Scientist: The target is a 4'-phosphopantetheinyl transferase superfamily protein from Actinomycetes.

Target sequence: MSVRIGVDACDLTLLARQLQSPTAARFLSNTFTEGELQYCQGRADRLGVRWAAKEAVAKAVGSGFRGLSPQQIEIRREPGGRPWVHATTGLPWPDDAHLWEWSVSLGHETDLAIAAAIAVLPTQSSRTPLEERNSR

Starting minibinder: MLELNPKTKFKNGETVEIRLPEDAAAEIKKLSPDETIKYIGKNIVAFDKDGNRIPSEVDFSPVPPSLEELIEELEAEDEQ

Colleague: Every structure and binding outcome here comes from prediction, not measurement.

Scientist: What does M1L/E3K do in the binder's opening loop?

Colleague: Predicted binding stays about the same. Position 1 goes from grazing target E109 to making a backbone hydrogen bond with it, while position 3 stays peripheral. The starting design remains the parent, on which the next variant builds.

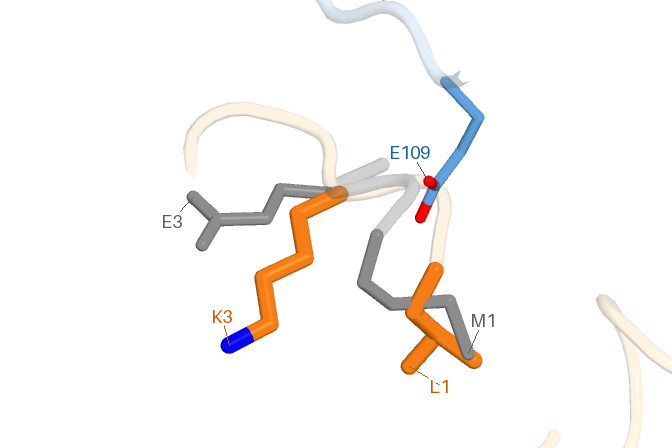
M1L/E3K near target E109, with the old binder laid onto the new pose, old side chains gray, new ones orange and the target blue. In every panel, a dashed line is a polar contact in that particular model; only those that persist from model to model count as bonds in the text.

Scientist: And P6V/V63F, in the first strand and a later loop?

Colleague: It performs like the parent in silico and isn't kept. P6 skims target S105, and V63 rests against target K59, G64 and F65. Neither replacement can be placed reliably, so contacts can't explain the result.

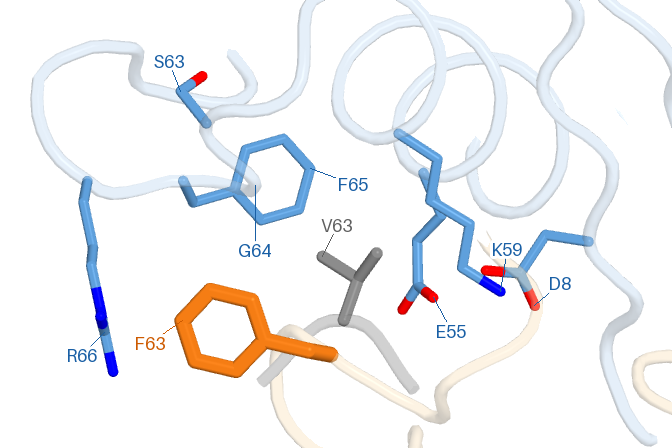
V63F with nearby target residues, including K59, G64 and F65.

Scientist: What about P33V, in the second helix?

Colleague: That is predicted to boost binding and becomes the parent. Proline leans on target L112, while valine also reaches A9 and D11. Its branched side chain probably covers this patch of strands better. Binder L4 also settles against target S105.

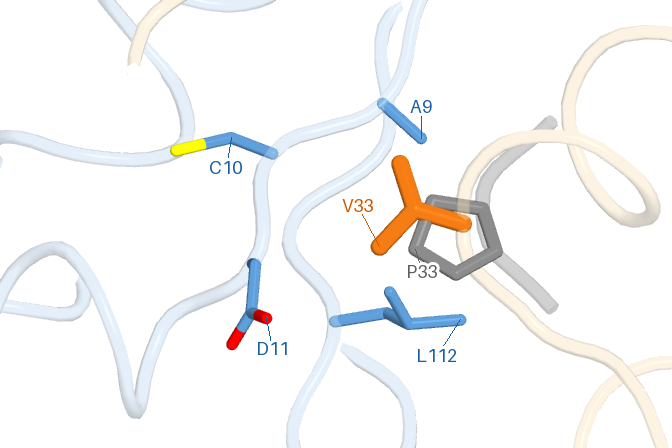
P33V beside target A9, C10, D11 and L112.

Scientist: How does L4I/K7F fare, in the opening loop and first strand?

Colleague: The model finds it about as likely to bind, so the parent stays. Isoleucine draws back from target S105, and F7 finds no lasting partner where K7 had a backbone hydrogen bond to target R82. Binder T8 also loses its bond to target S103, though I44 gains contact with target I5.

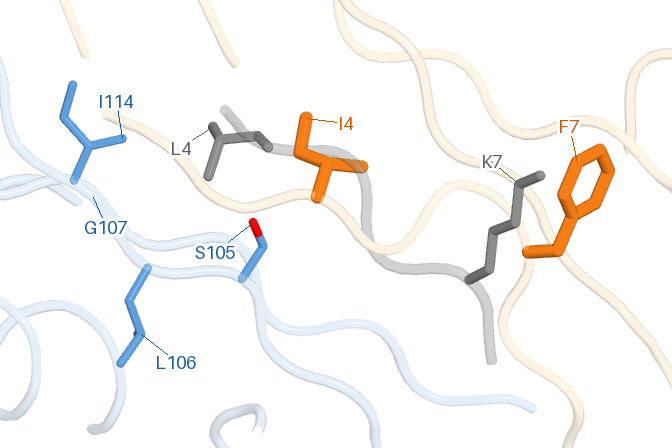
L4I/K7F with target S105, L106, G107 and I114.

Scientist: What happens with D78E, in the third helix?

Colleague: Predicted binding holds steady, and the change isn't adopted. The longer acid keeps the salt bridge to target R26 and reaches T23, while binder L74 loses its backbone hydrogen bond to R26.

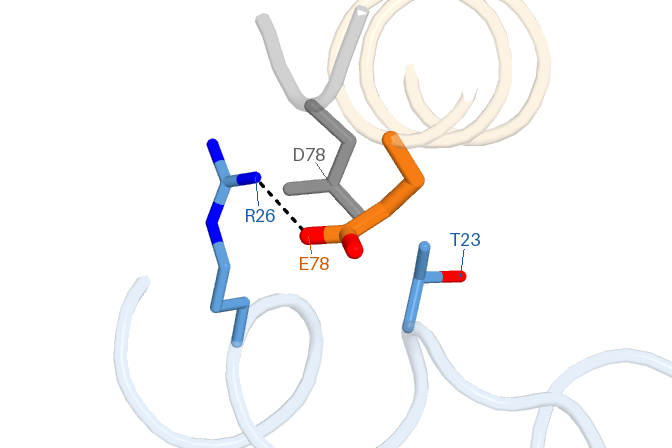
D78E beside target T23 and R26.

Scientist: And E68R/D78I, in the same helix?

Colleague: It matches the parent in silico without replacing it. Arginine lies against target L14 as glutamate did, and isoleucine trades the bridge to target R26 for contact with T23. That bridge seems dispensable, perhaps because binder E77 can also pair with R26.

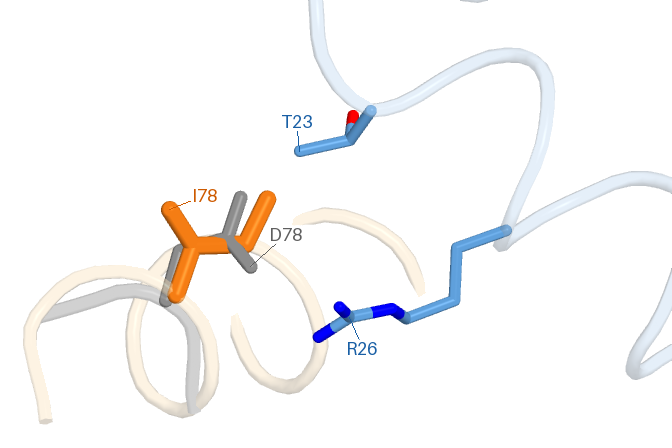
D78I beside target T23 and R26.

Scientist: Back in the second helix, what does V33I do?

Colleague: It is predicted to bind about as tightly, so valine stays. Isoleucine adds target C10 to the contacts with A9, D11 and L112, while binder K7 loses its bond to target R82. Either branched side chain appears sufficient.

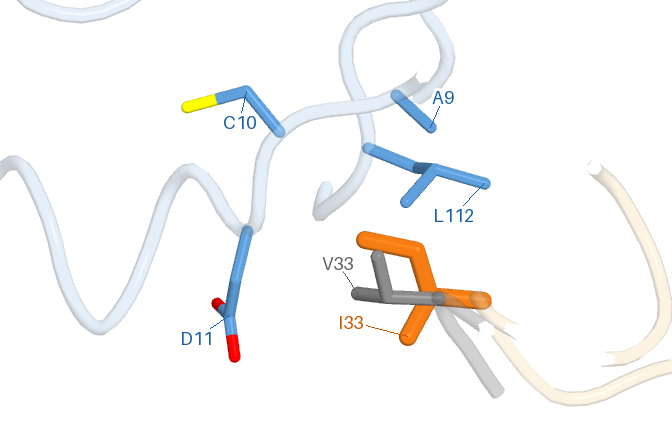
V33I beside target A9, C10, D11 and L112.

Scientist: What about reversing a charge in the fourth strand, with E57K?

Colleague: Modelled binding hardly moves, and the parent stands. The salt bridge to target R4 disappears, as does binder K7's bond to target R82, but the backbone hydrogen bonds to target V3 and I5 survive. This strand pairing probably matters more than the charge.

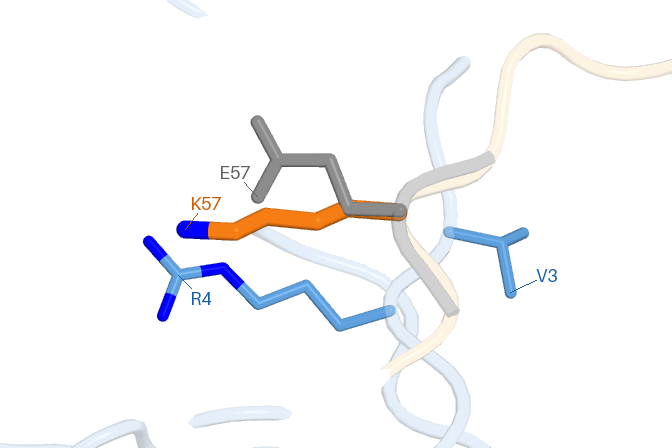
E57K beside target V3 and R4.

Scientist: And I40W, in the second helix?

Colleague: It comes out level in silico and isn't kept. Tryptophan retains isoleucine's contacts with target V7 and I114 and extends to A115 and A116. The binder's opening loop gains polar contacts, but its L2 leaves target I114 and its L4 leaves target S105. The gains and losses may cancel.

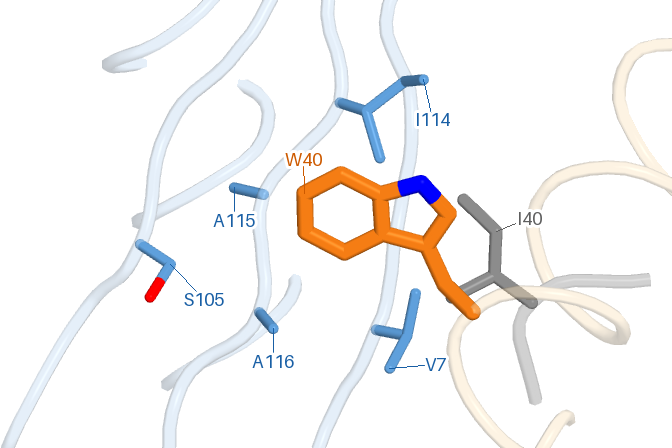
I40W among target V7, S105, I114, A115 and A116.

Scientist: What comes of the loop changes I44R/I54F?

Colleague: That variant is far less likely to bind, by the model, and is dropped. In the parent, I44 lightly touches target I5 and A116, and I54 sits against target M1 and V3. The new residues' positions are uncertain. A charge beside nonpolar residues could be costly, but so could the bulky ring.

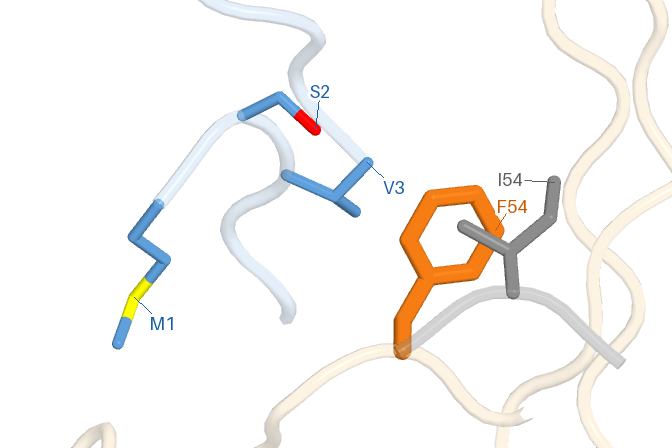
I54F beside target M1, S2 and V3.

Scientist: How about P6Y, in the first strand?

Colleague: It is predicted to bind more tightly and joins P33V in the parent. Proline rests only on target S105. Tyrosine spreads over target V104, S105 and I118 and hydrogen-bonds to S103. A large ring with a polar tip seems to suit this mixed surface, even though binder K7 and I54 lose contacts with target R82 and V3, respectively.

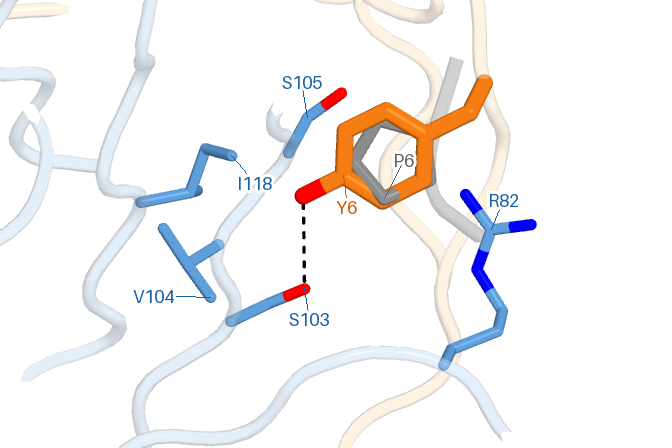
P6Y among target R82, S103, V104, S105 and I118.

Scientist: What does I40L/L74P do, across the second and third helices?

Colleague: It underperforms in silico and is set aside. L40 preserves the contacts with target V7 and I114, but P74 gives up leucine's hold on target T23, R26 and F27. Proline also disrupts helices, making it the likelier cause, although neither change appears alone.

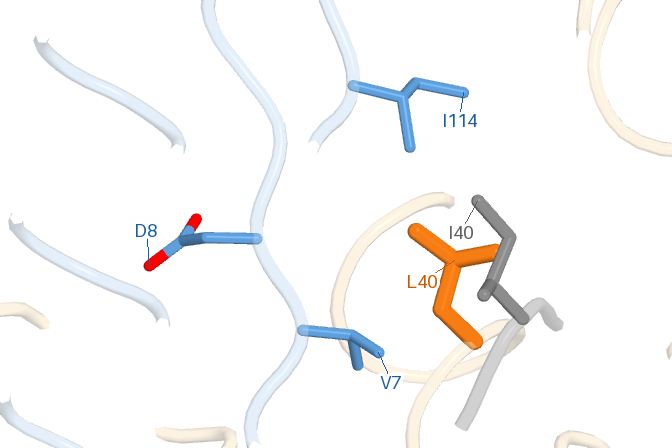
I40L beside target V7, D8 and I114.

Scientist: And I37M/V58I, in the second helix and fourth strand?

Colleague: The pair is predicted to diminish binding, so the parent stays. Position 37 still meets target D8 and A9, and position 58 still meets target I5, which explains little. Binder P55 and E57 lose backbone bonds to target V3, however, so the strand pairing may be fraying.

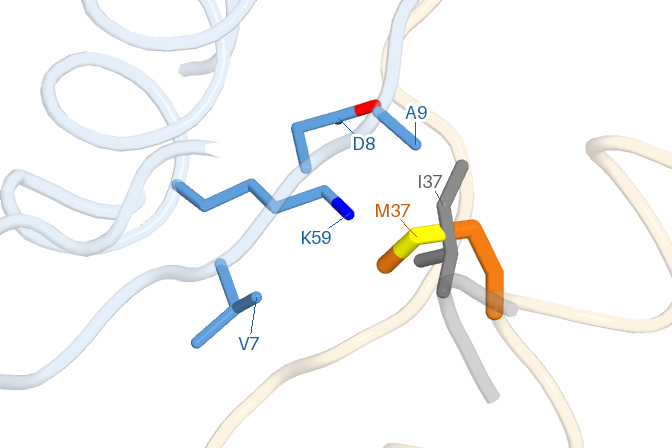
I37M among target V7, D8, A9 and K59.

Scientist: What happens with I44H, in the loop after the second helix?

Colleague: It is predicted to bind far more weakly and is discarded. Isoleucine brushes target I5, V7 and A116, and histidine only I5. Elsewhere, losses include binder I37's contact with target A9 and P55's bond to target V3. Together with the I44R variant, this suggests that position 44 needs a nonpolar side chain, perhaps to support the binder's own fold.

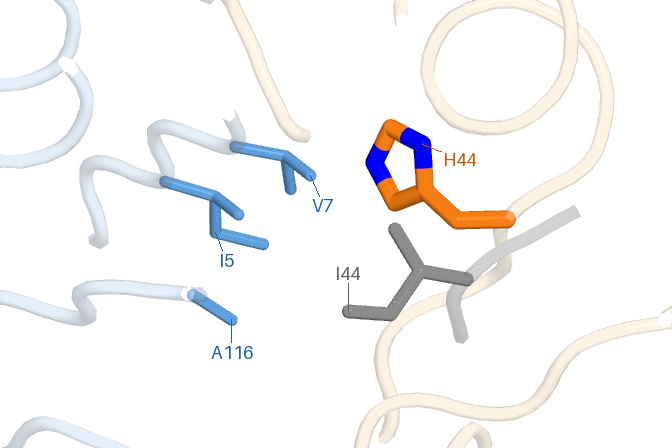
I44H beside target I5, V7 and A116.

Scientist: And F60H, just past the fourth strand?

Colleague: By the model it is less likely to bind, so phenylalanine stays. Its light contact with target V7 and K59 vanishes with histidine, and binder P55 and E57 again lose their bonds to target V3. The more polar ring may seat this segment less well.

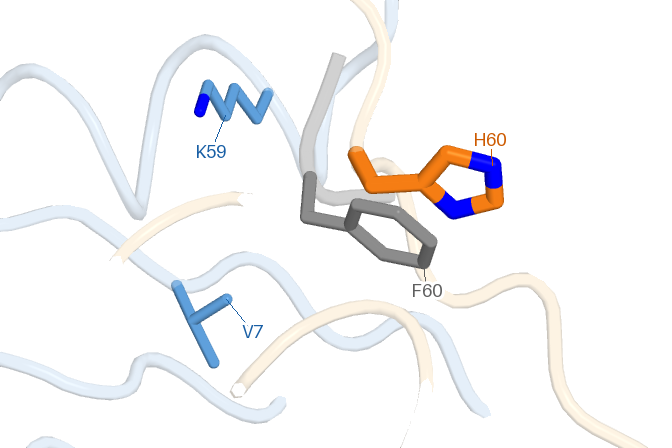
F60H beside target V7 and K59.

Scientist: What about E68M, in the third helix?

Colleague: It underperforms the parent in silico and isn't kept. Methionine makes fuller contact with target L14 than glutamate does, so the contacts don't account for the decline.

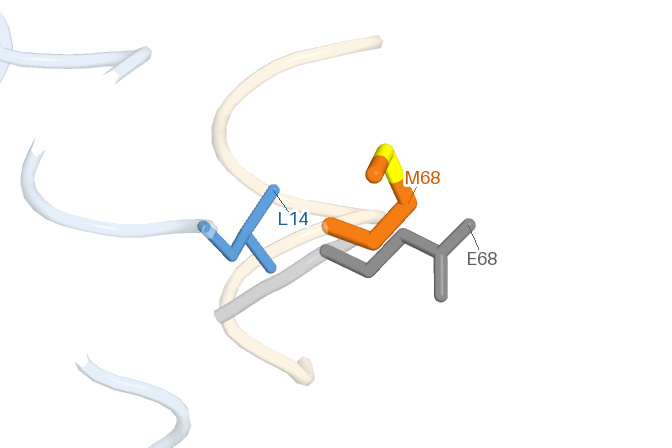
E68M beside target L14.

Scientist: How does I37T/D59E fare, in the second helix and fourth strand?

Colleague: It is predicted to boost binding greatly, and both changes enter the parent. Where isoleucine lay against target D8 and A9, threonine touches V7 and hydrogen-bonds to the A9 backbone. E59 keeps aspartate's backbone pairing with target I5 and V7 and its contact with target K59. Binder L2 gains target H108, E109 and L112, while binder V33 and T36 release L112. Threonine's hydroxyl satisfying a backbone group is a plausible cause, but the two changes can't be separated.

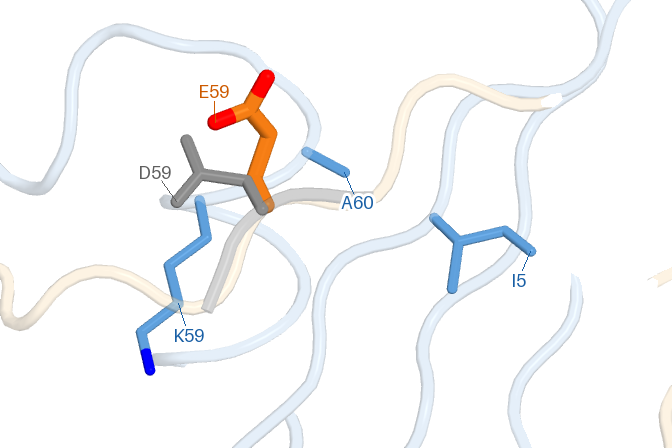
D59E beside target I5, K59 and A60.

Scientist: And E57R/E59K, both in the fourth strand?

Colleague: It is predicted to bind much more weakly and is rejected. R57 replaces the salt bridge to target R4 with a close like charge and loses the backbone bond to target V3. The new lysine loses the pairing with target I5 and V7 and only grazes I5 and the target's own K59. Repulsion probably loosens the strand. Since E57K was tolerated in an earlier parent, losing the bridge alone is unlikely to explain this.

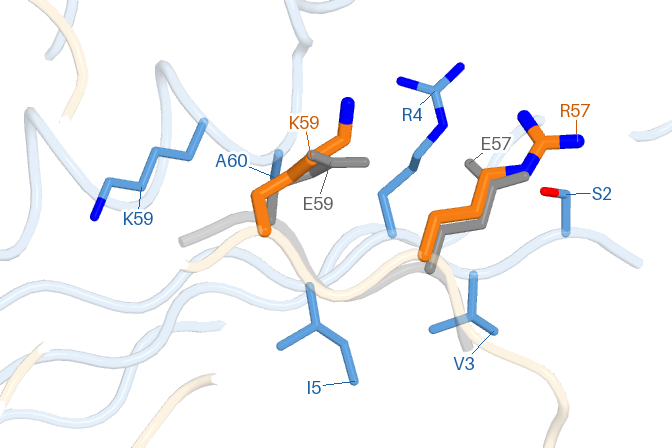
E57R/E59K with target residues including V3, R4, I5 and K59.

Scientist: Which design is best overall?

Colleague: The one carrying P6Y/P33V/I37T/D59E, which far outperforms the start in silico.

Its sequence: MLELNYKTKFKNGETVEIRLPEDAAAEIKKLSVDETTKYIGKNIVAFDKDGNRIPSEVEFSPVPPSLEELIEELEAEDEQ

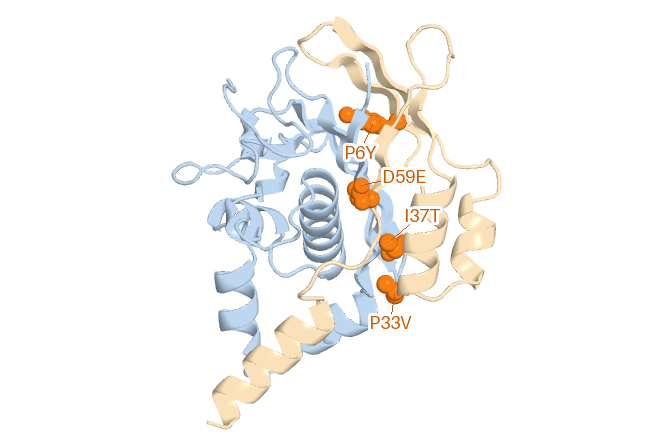
The final complex, with the target pale blue, the binder pale orange and the side chains of P6Y/P33V/I37T/D59E as orange spheres.

Scientist: So what does this target want from a binder?

Colleague: The predictions favor backbone pairing from binder positions 55, 57 and 59 to target V3, I5 and V7. Around that, they favor tyrosine at 6 over target S103, S105 and I118, and a branched nonpolar residue at 33 near target A9. Threonine at 37, bonding to the A9 backbone, is favored together with glutamate at 59. In the third helix, binder L67, L70, I71 and L74 cover the target patch around L14, F27 and W51, though their individual contributions aren't isolated.

They also favor keeping I44 and F60 hydrophobic, despite their modest contacts. Avoid histidine at either, positive charges at both 57 and 59, methionine at 68, and probably proline at 74. Extra bulk at 33 or 40 brings no predicted gain, and the salt bridge from 57 or 78 appears individually expendable. Most variants that underperform lose some backbone pairing with the target's first strand, so the predictions favor protecting it.